Client: The target is Subtilisin inhibitor CLSI-I-like, from Malvales.

Target sequence: MAENQHSQPSEKQPGESTDSTPVLPRTYGSLLGSNTPPKMEWPELVGLTPAEAETKIKEDMPRVHIQVVQANSFVTMDFNQGRVRLFLDPSGKVQRLPRIG

Starting minibinder: GSPAEMAALRKRAMPILEEIVDTANKEGRDAEKVVKKVVRKNRLSARQLDVIIERLGYSIGYYSRIADTPEELAMLKFYKESYEVFKALRAAQ

Consultant: All structures and outcomes here are computed predictions, not measurements.

Client: The binder's Met14 rests against target Thr76 and Asp78, and its Tyr63 against Met77. Does M14Y/Y63V leave binding intact?

Consultant: No, it is predicted to impair binding, so the start remains the incumbent. No reliable pose emerges. Tyrosine may crowd position 14, or valine may fall short of Met77.

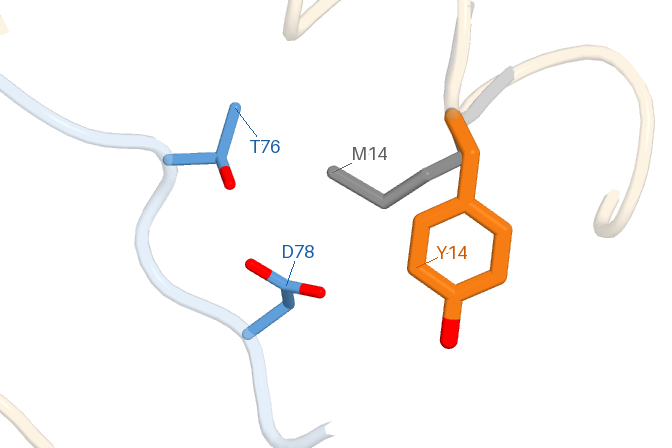
M14Y beside target Thr76 and Asp78, with the old side chain gray, the new one orange and target residues blue. Here and below, any dashes link polar atoms that lie close in one sampled model; the description keeps to bonds found in a majority of the models.

Client: M14K/E72Q replaces that same methionine and Glu72, which grazes target Arg96. Would it be worth keeping?

Consultant: No, predicted binding declines, and the placement is uncertain. Lysine might seem suited to target Asp78, but its charge may be costly where methionine packed.

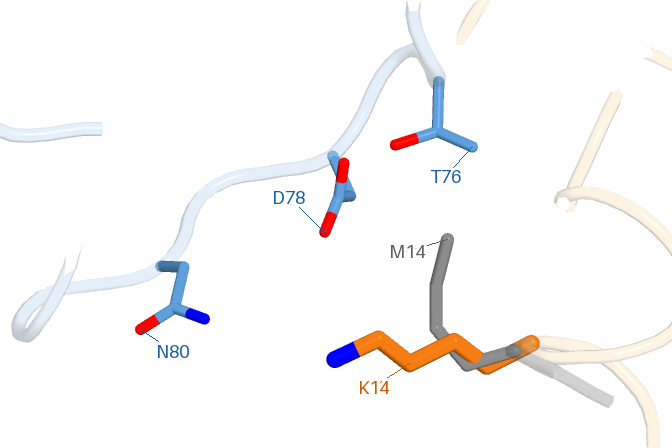
M14K near target Thr76, Asp78 and Asn80.

Client: Binder Phe78 touches target Phe74, while binder Tyr79 touches Met77 and hydrogen-bonds to Val75's backbone. Categorise F78R/Y79R: affinity-enhancing, affinity-reducing or affinity-neutral.

Consultant: Strongly affinity-reducing, by prediction, with no dependable pose. Two positive charges probably make poor substitutes for rings covering nonpolar side chains.

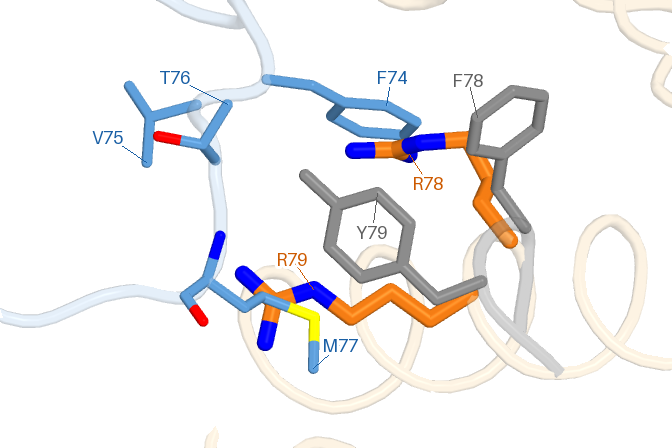
F78R/Y79R with target Phe74 through Met77.

Client: Binder Glu18 lies against target Thr76, and Leu73 has no steady target contact. Does binding get worse or better with E18D/L73R?

Consultant: Much worse, the prediction says. The shorter aspartate may miss Thr76, or arginine may disturb the binder's fourth helix, but no trustworthy pose settles it.

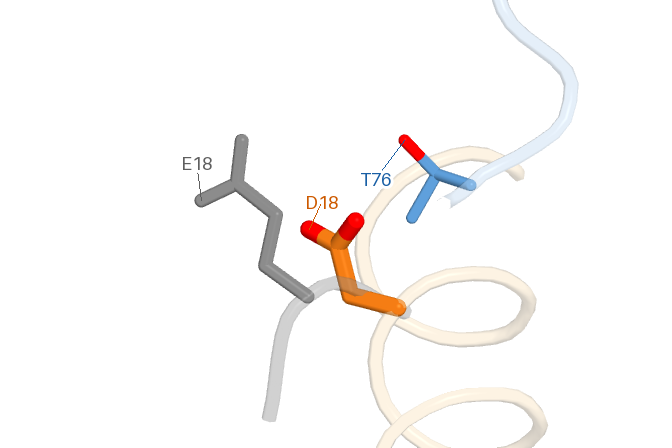
E18D beside target Thr76.

Client: Binder Arg55 brushes target Asp78, and Met75 nestles against target Phe74, Val75 and Met77. Would the binder bind better or worse after R55N/M75S?

Consultant: Far worse, as modelled, and its position is unresolved. Small, polar serine plausibly leaves a hydrophobic patch uncovered, though R55N could contribute.

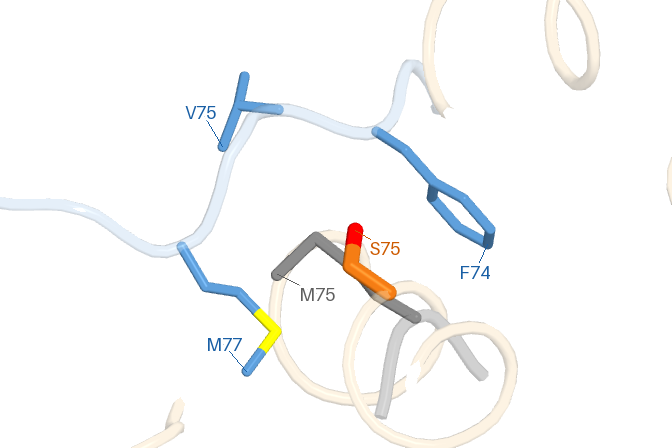
M75S with target Phe74, Val75 and Met77.

Client: F78L/Y79M replaces the binder's rings on target Phe74 and Met77. Is it a help, a hindrance or neither?

Consultant: A large predicted hindrance, without a settled pose. Being nonpolar seems insufficient here: ring shape may matter, as may the tyrosine hydroxyl that bonds to the target backbone.

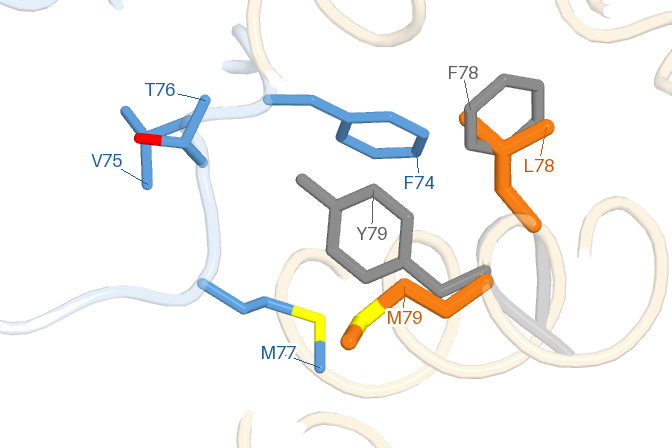
F78L/Y79M with target Phe74 through Met77.

Client: Binder Asn25 touches target Ser73 and Phe74, hydrogen-bonding to the latter's backbone, while Tyr79 engages target Val75 and Met77. Does N25Q/Y79R leave binding intact?

Consultant: No, it severely impairs modelled binding, leaving no credible pose. Glutamine may overshoot the backbone, but Y79R alone could explain the loss.

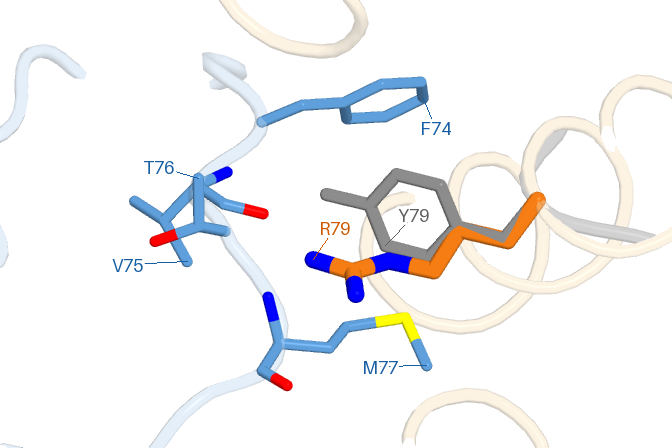
Y79R, from N25Q/Y79R, with target Phe74 through Met77.

Client: N25A/Y79R replaces the same two backbone-bonding residues. Would that mutant be worth keeping?

Consultant: No, expected binding falls steeply, and the pose is again unclear. Alanine cannot make Asn25's side-chain hydrogen bond, but both mutants carry Y79R, so neither isolates position 25.

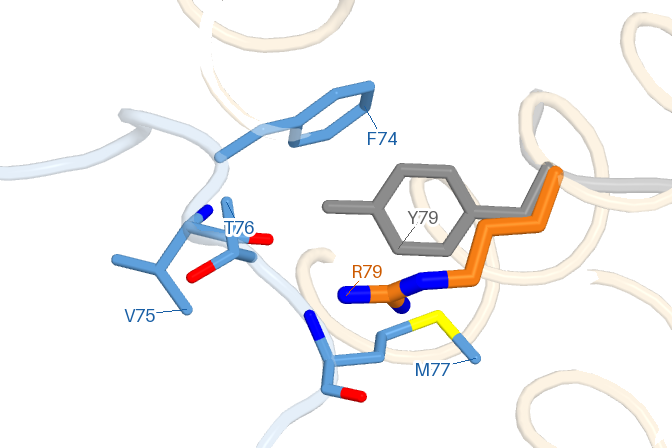
Y79R, from N25A/Y79R, with target Phe74 through Met77.

Client: Binder Asn25 bonds to target Phe74's backbone, and Glu71 only skims target Asn72 and Phe74. How would you categorise N25M/E71Y?

Consultant: Sharply affinity-reducing in the prediction, with no firm placement. Methionine lacks asparagine's hydrogen-bonding amide, and tyrosine may be too bulky at 71. Either could be responsible.

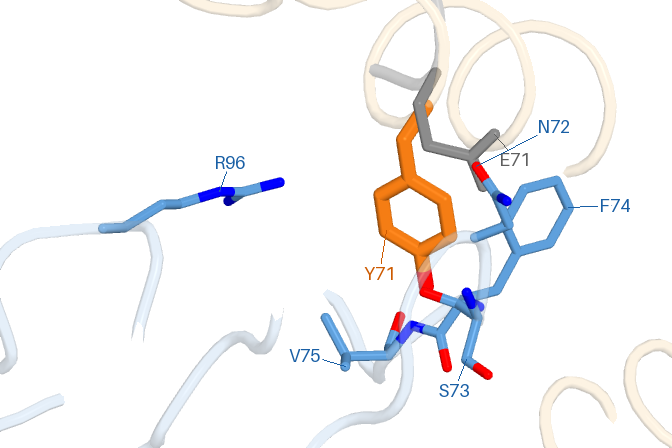
E71Y near target Asn72, Phe74 and Arg96.

Client: E71L/A74M replaces that lightly touching glutamate and binder Ala74, which sits against target Phe74. Does binding get worse or better?

Consultant: Better, according to the prediction, so this mutant becomes the incumbent. Leu71 settles against target Asn72 and Phe74, Met74 keeps the Phe74 contact, and binder Tyr79 gains a hydrogen bond to Met77's backbone. More nonpolar cover around the target's ring probably helps, though neither replacement can take sole credit.

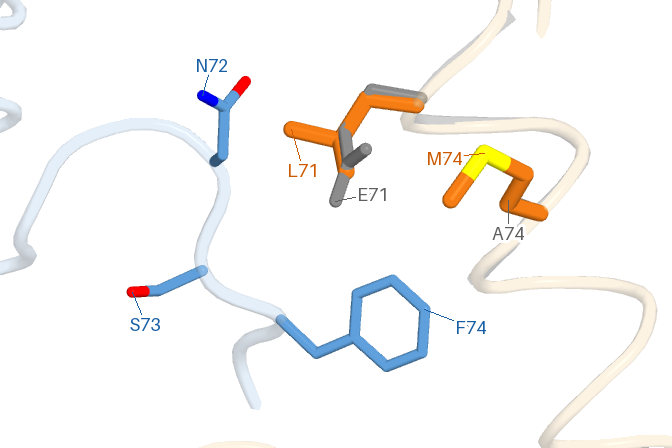
E71L/A74M with target Asn72, Ser73 and Phe74.

Client: The incumbent's Met14 meets target Thr76 and Asp78, and its Phe78 meets Phe74. Would it bind better or worse after M14H/F78V?

Consultant: Far worse, as computed. His14 retains Thr76 but loses Asp78. Val78 still reaches Phe74, though presumably with less surface than a ring offers.

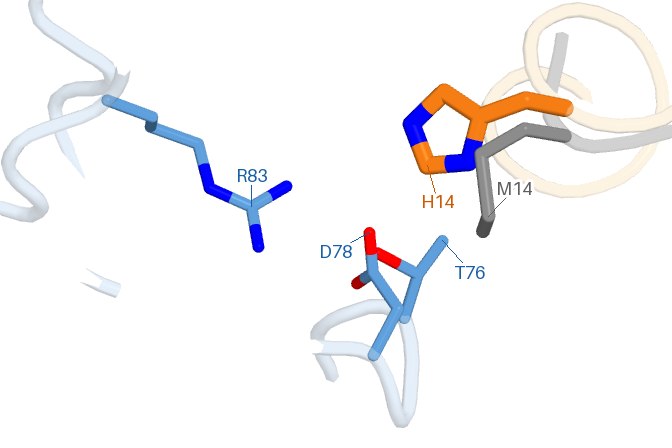
M14H near target Thr76, Asp78 and Arg83.

Client: Binder Met75 contacts target Phe74, Val75 and Met77, whereas Lys77 makes no lasting target contact. What is your verdict on M75L/K77A?

Consultant: A predicted help, and both replacements join the incumbent. Leu75 holds Phe74 and Met77 but gives up Val75, and Ala77 stays off the interface. The binder shifts, and its Tyr63 gains a hydrogen bond to target Asp78's backbone. The benefit may come from that reseating, or from alanine steadying the helix.

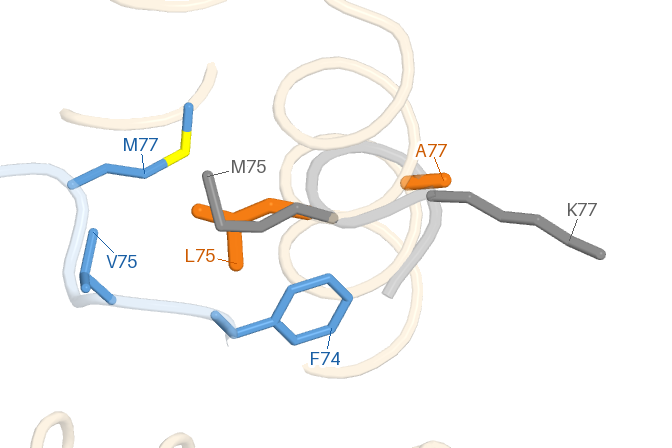
M75L/K77A with target Phe74, Val75 and Met77.

Client: Binder Met74 and Leu75 both lean on target Phe74, and Leu75 also on Met77. Does M74A/L75Q leave binding intact?

Consultant: No, it impairs predicted binding. Both positions keep those contacts, and Gln75 adds a hydrogen bond to target Val75's backbone. However, the pose moves and binder Tyr63 loses its bond to Asp78, which may outweigh the gain.

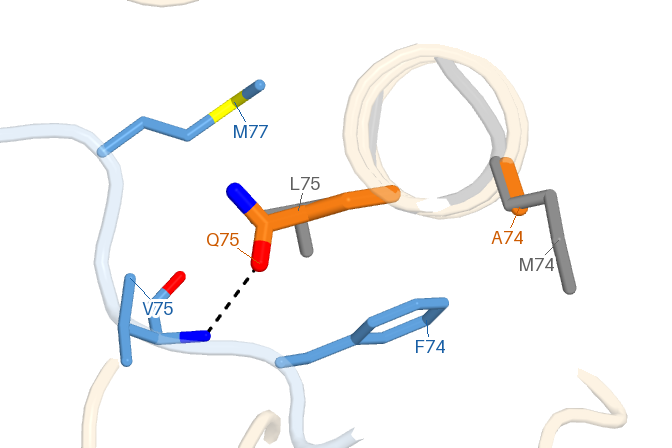
M74A/L75Q with target Phe74, Val75 and Met77.

Client: Binder Arg55 just reaches target Asp78, and Phe78 presses on target Phe74. Would R55E/F78V be worth adopting?

Consultant: No, computed binding declines greatly, and no pose is convincing. Glutamate may repel Asp78. Every mutant lacking Phe78 fares badly, which suggests the ring matters, although it is never replaced alone.

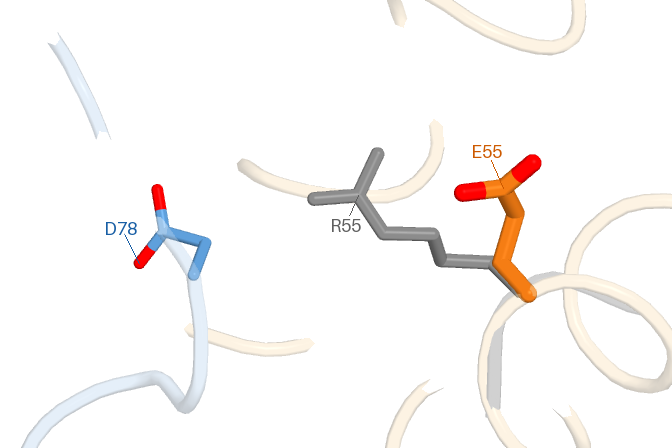
R55E beside target Asp78.

Client: Binder Tyr63 touches target Met77 and bonds to Asp78's backbone, while Leu71 lies on target Asn72 and Phe74. Categorise Y63F/L71M.

Consultant: Affinity-reducing, as predicted. Met71 keeps leucine's partners, and Phe63 touches Met77 and Asp78 but has no hydroxyl for the backbone bond. That loss is the likelier cause, though not an isolated one.

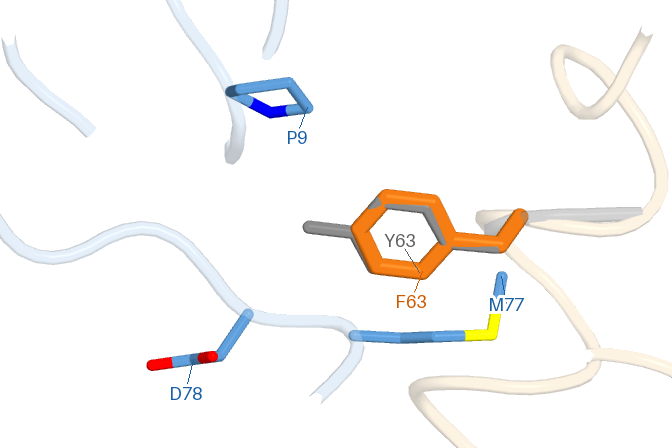
Y63F with target Pro9, Met77 and Asp78.

Client: M74A/L75N replaces binder Met74, on target Phe74, and Leu75, on Phe74 and Met77. Does binding get worse or better?

Consultant: Better, by prediction, making this the incumbent. Ala74 and Asn75 both touch Phe74, and Asn75 trades the Met77 contact for a hydrogen bond to target Val75's backbone. As the pose shifts, binder Glu72 forms a salt bridge with target Arg96, Tyr79 reaches target Thr76, and Tyr63 keeps its bond.

This mutant differs from M74A/L75Q only at position 75, so its advantage over that one belongs to asparagine. The shorter side chain probably reaches the backbone without pulling Tyr63 away from its partner.

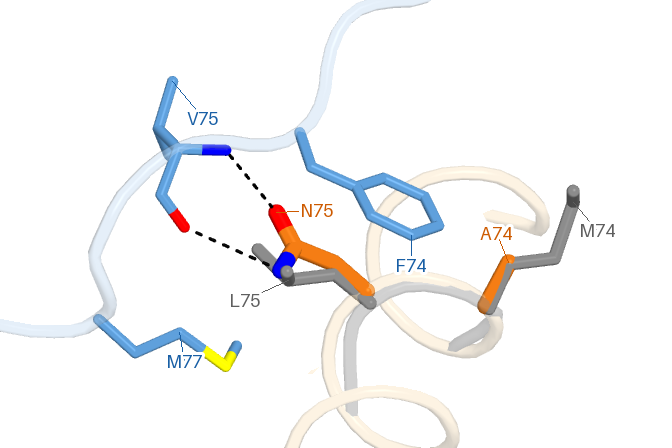
M74A/L75N with target Phe74, Val75 and Met77.

Client: Which design comes out best overall?

Consultant: This incumbent, which carries E71L/M75N/K77A relative to the start, with position 74 back to alanine. It is predicted to bind far better than the start, with a confidently modelled interface.

Its sequence: GSPAEMAALRKRAMPILEEIVDTANKEGRDAEKVVKKVVRKNRLSARQLDVIIERLGYSIGYYSRIADTPLELANLAFYKESYEVFKALRAAQ

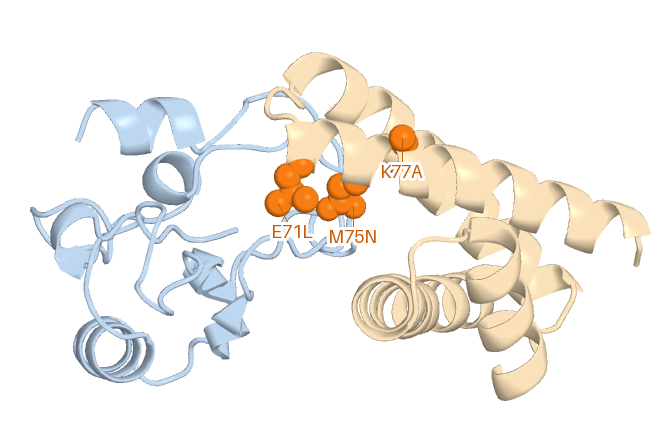
The whole final complex, with the target pale blue, the binder pale orange and side chains that differ from the start as orange spheres.

Client: What does this target want from a binder?

Consultant: The predictions favor gripping the target loop from Asn72 to Asp78, covering Phe74 and Met77 while hydrogen-bonding to the backbone. Binder Val21, Leu71, Ala74 and Phe78 give Phe74 nonpolar surroundings, and Tyr63, Leu76 and Tyr79 cover Met77. Met14 and Glu18, on the first helix, lie against target Thr76.

The backbone calls for polar groups with suitable reach. Binder Arg29 bonds to target Asn72, Asn25 to Phe74, Asn75 to Val75, Ser59 and Tyr79 to Met77, and Tyr63 to Asp78. An acid at binder position 72 can pair with target Arg96.

The predictions disfavor losing the aromatic residues at 78 and 79, removing the hydroxyl at 63, replacing Met14 or Asn25, shortening Glu18, and placing serine or glutamine at 75. Most of those cautions rest on paired replacements; the cleanest comparison favors asparagine over glutamine at 75.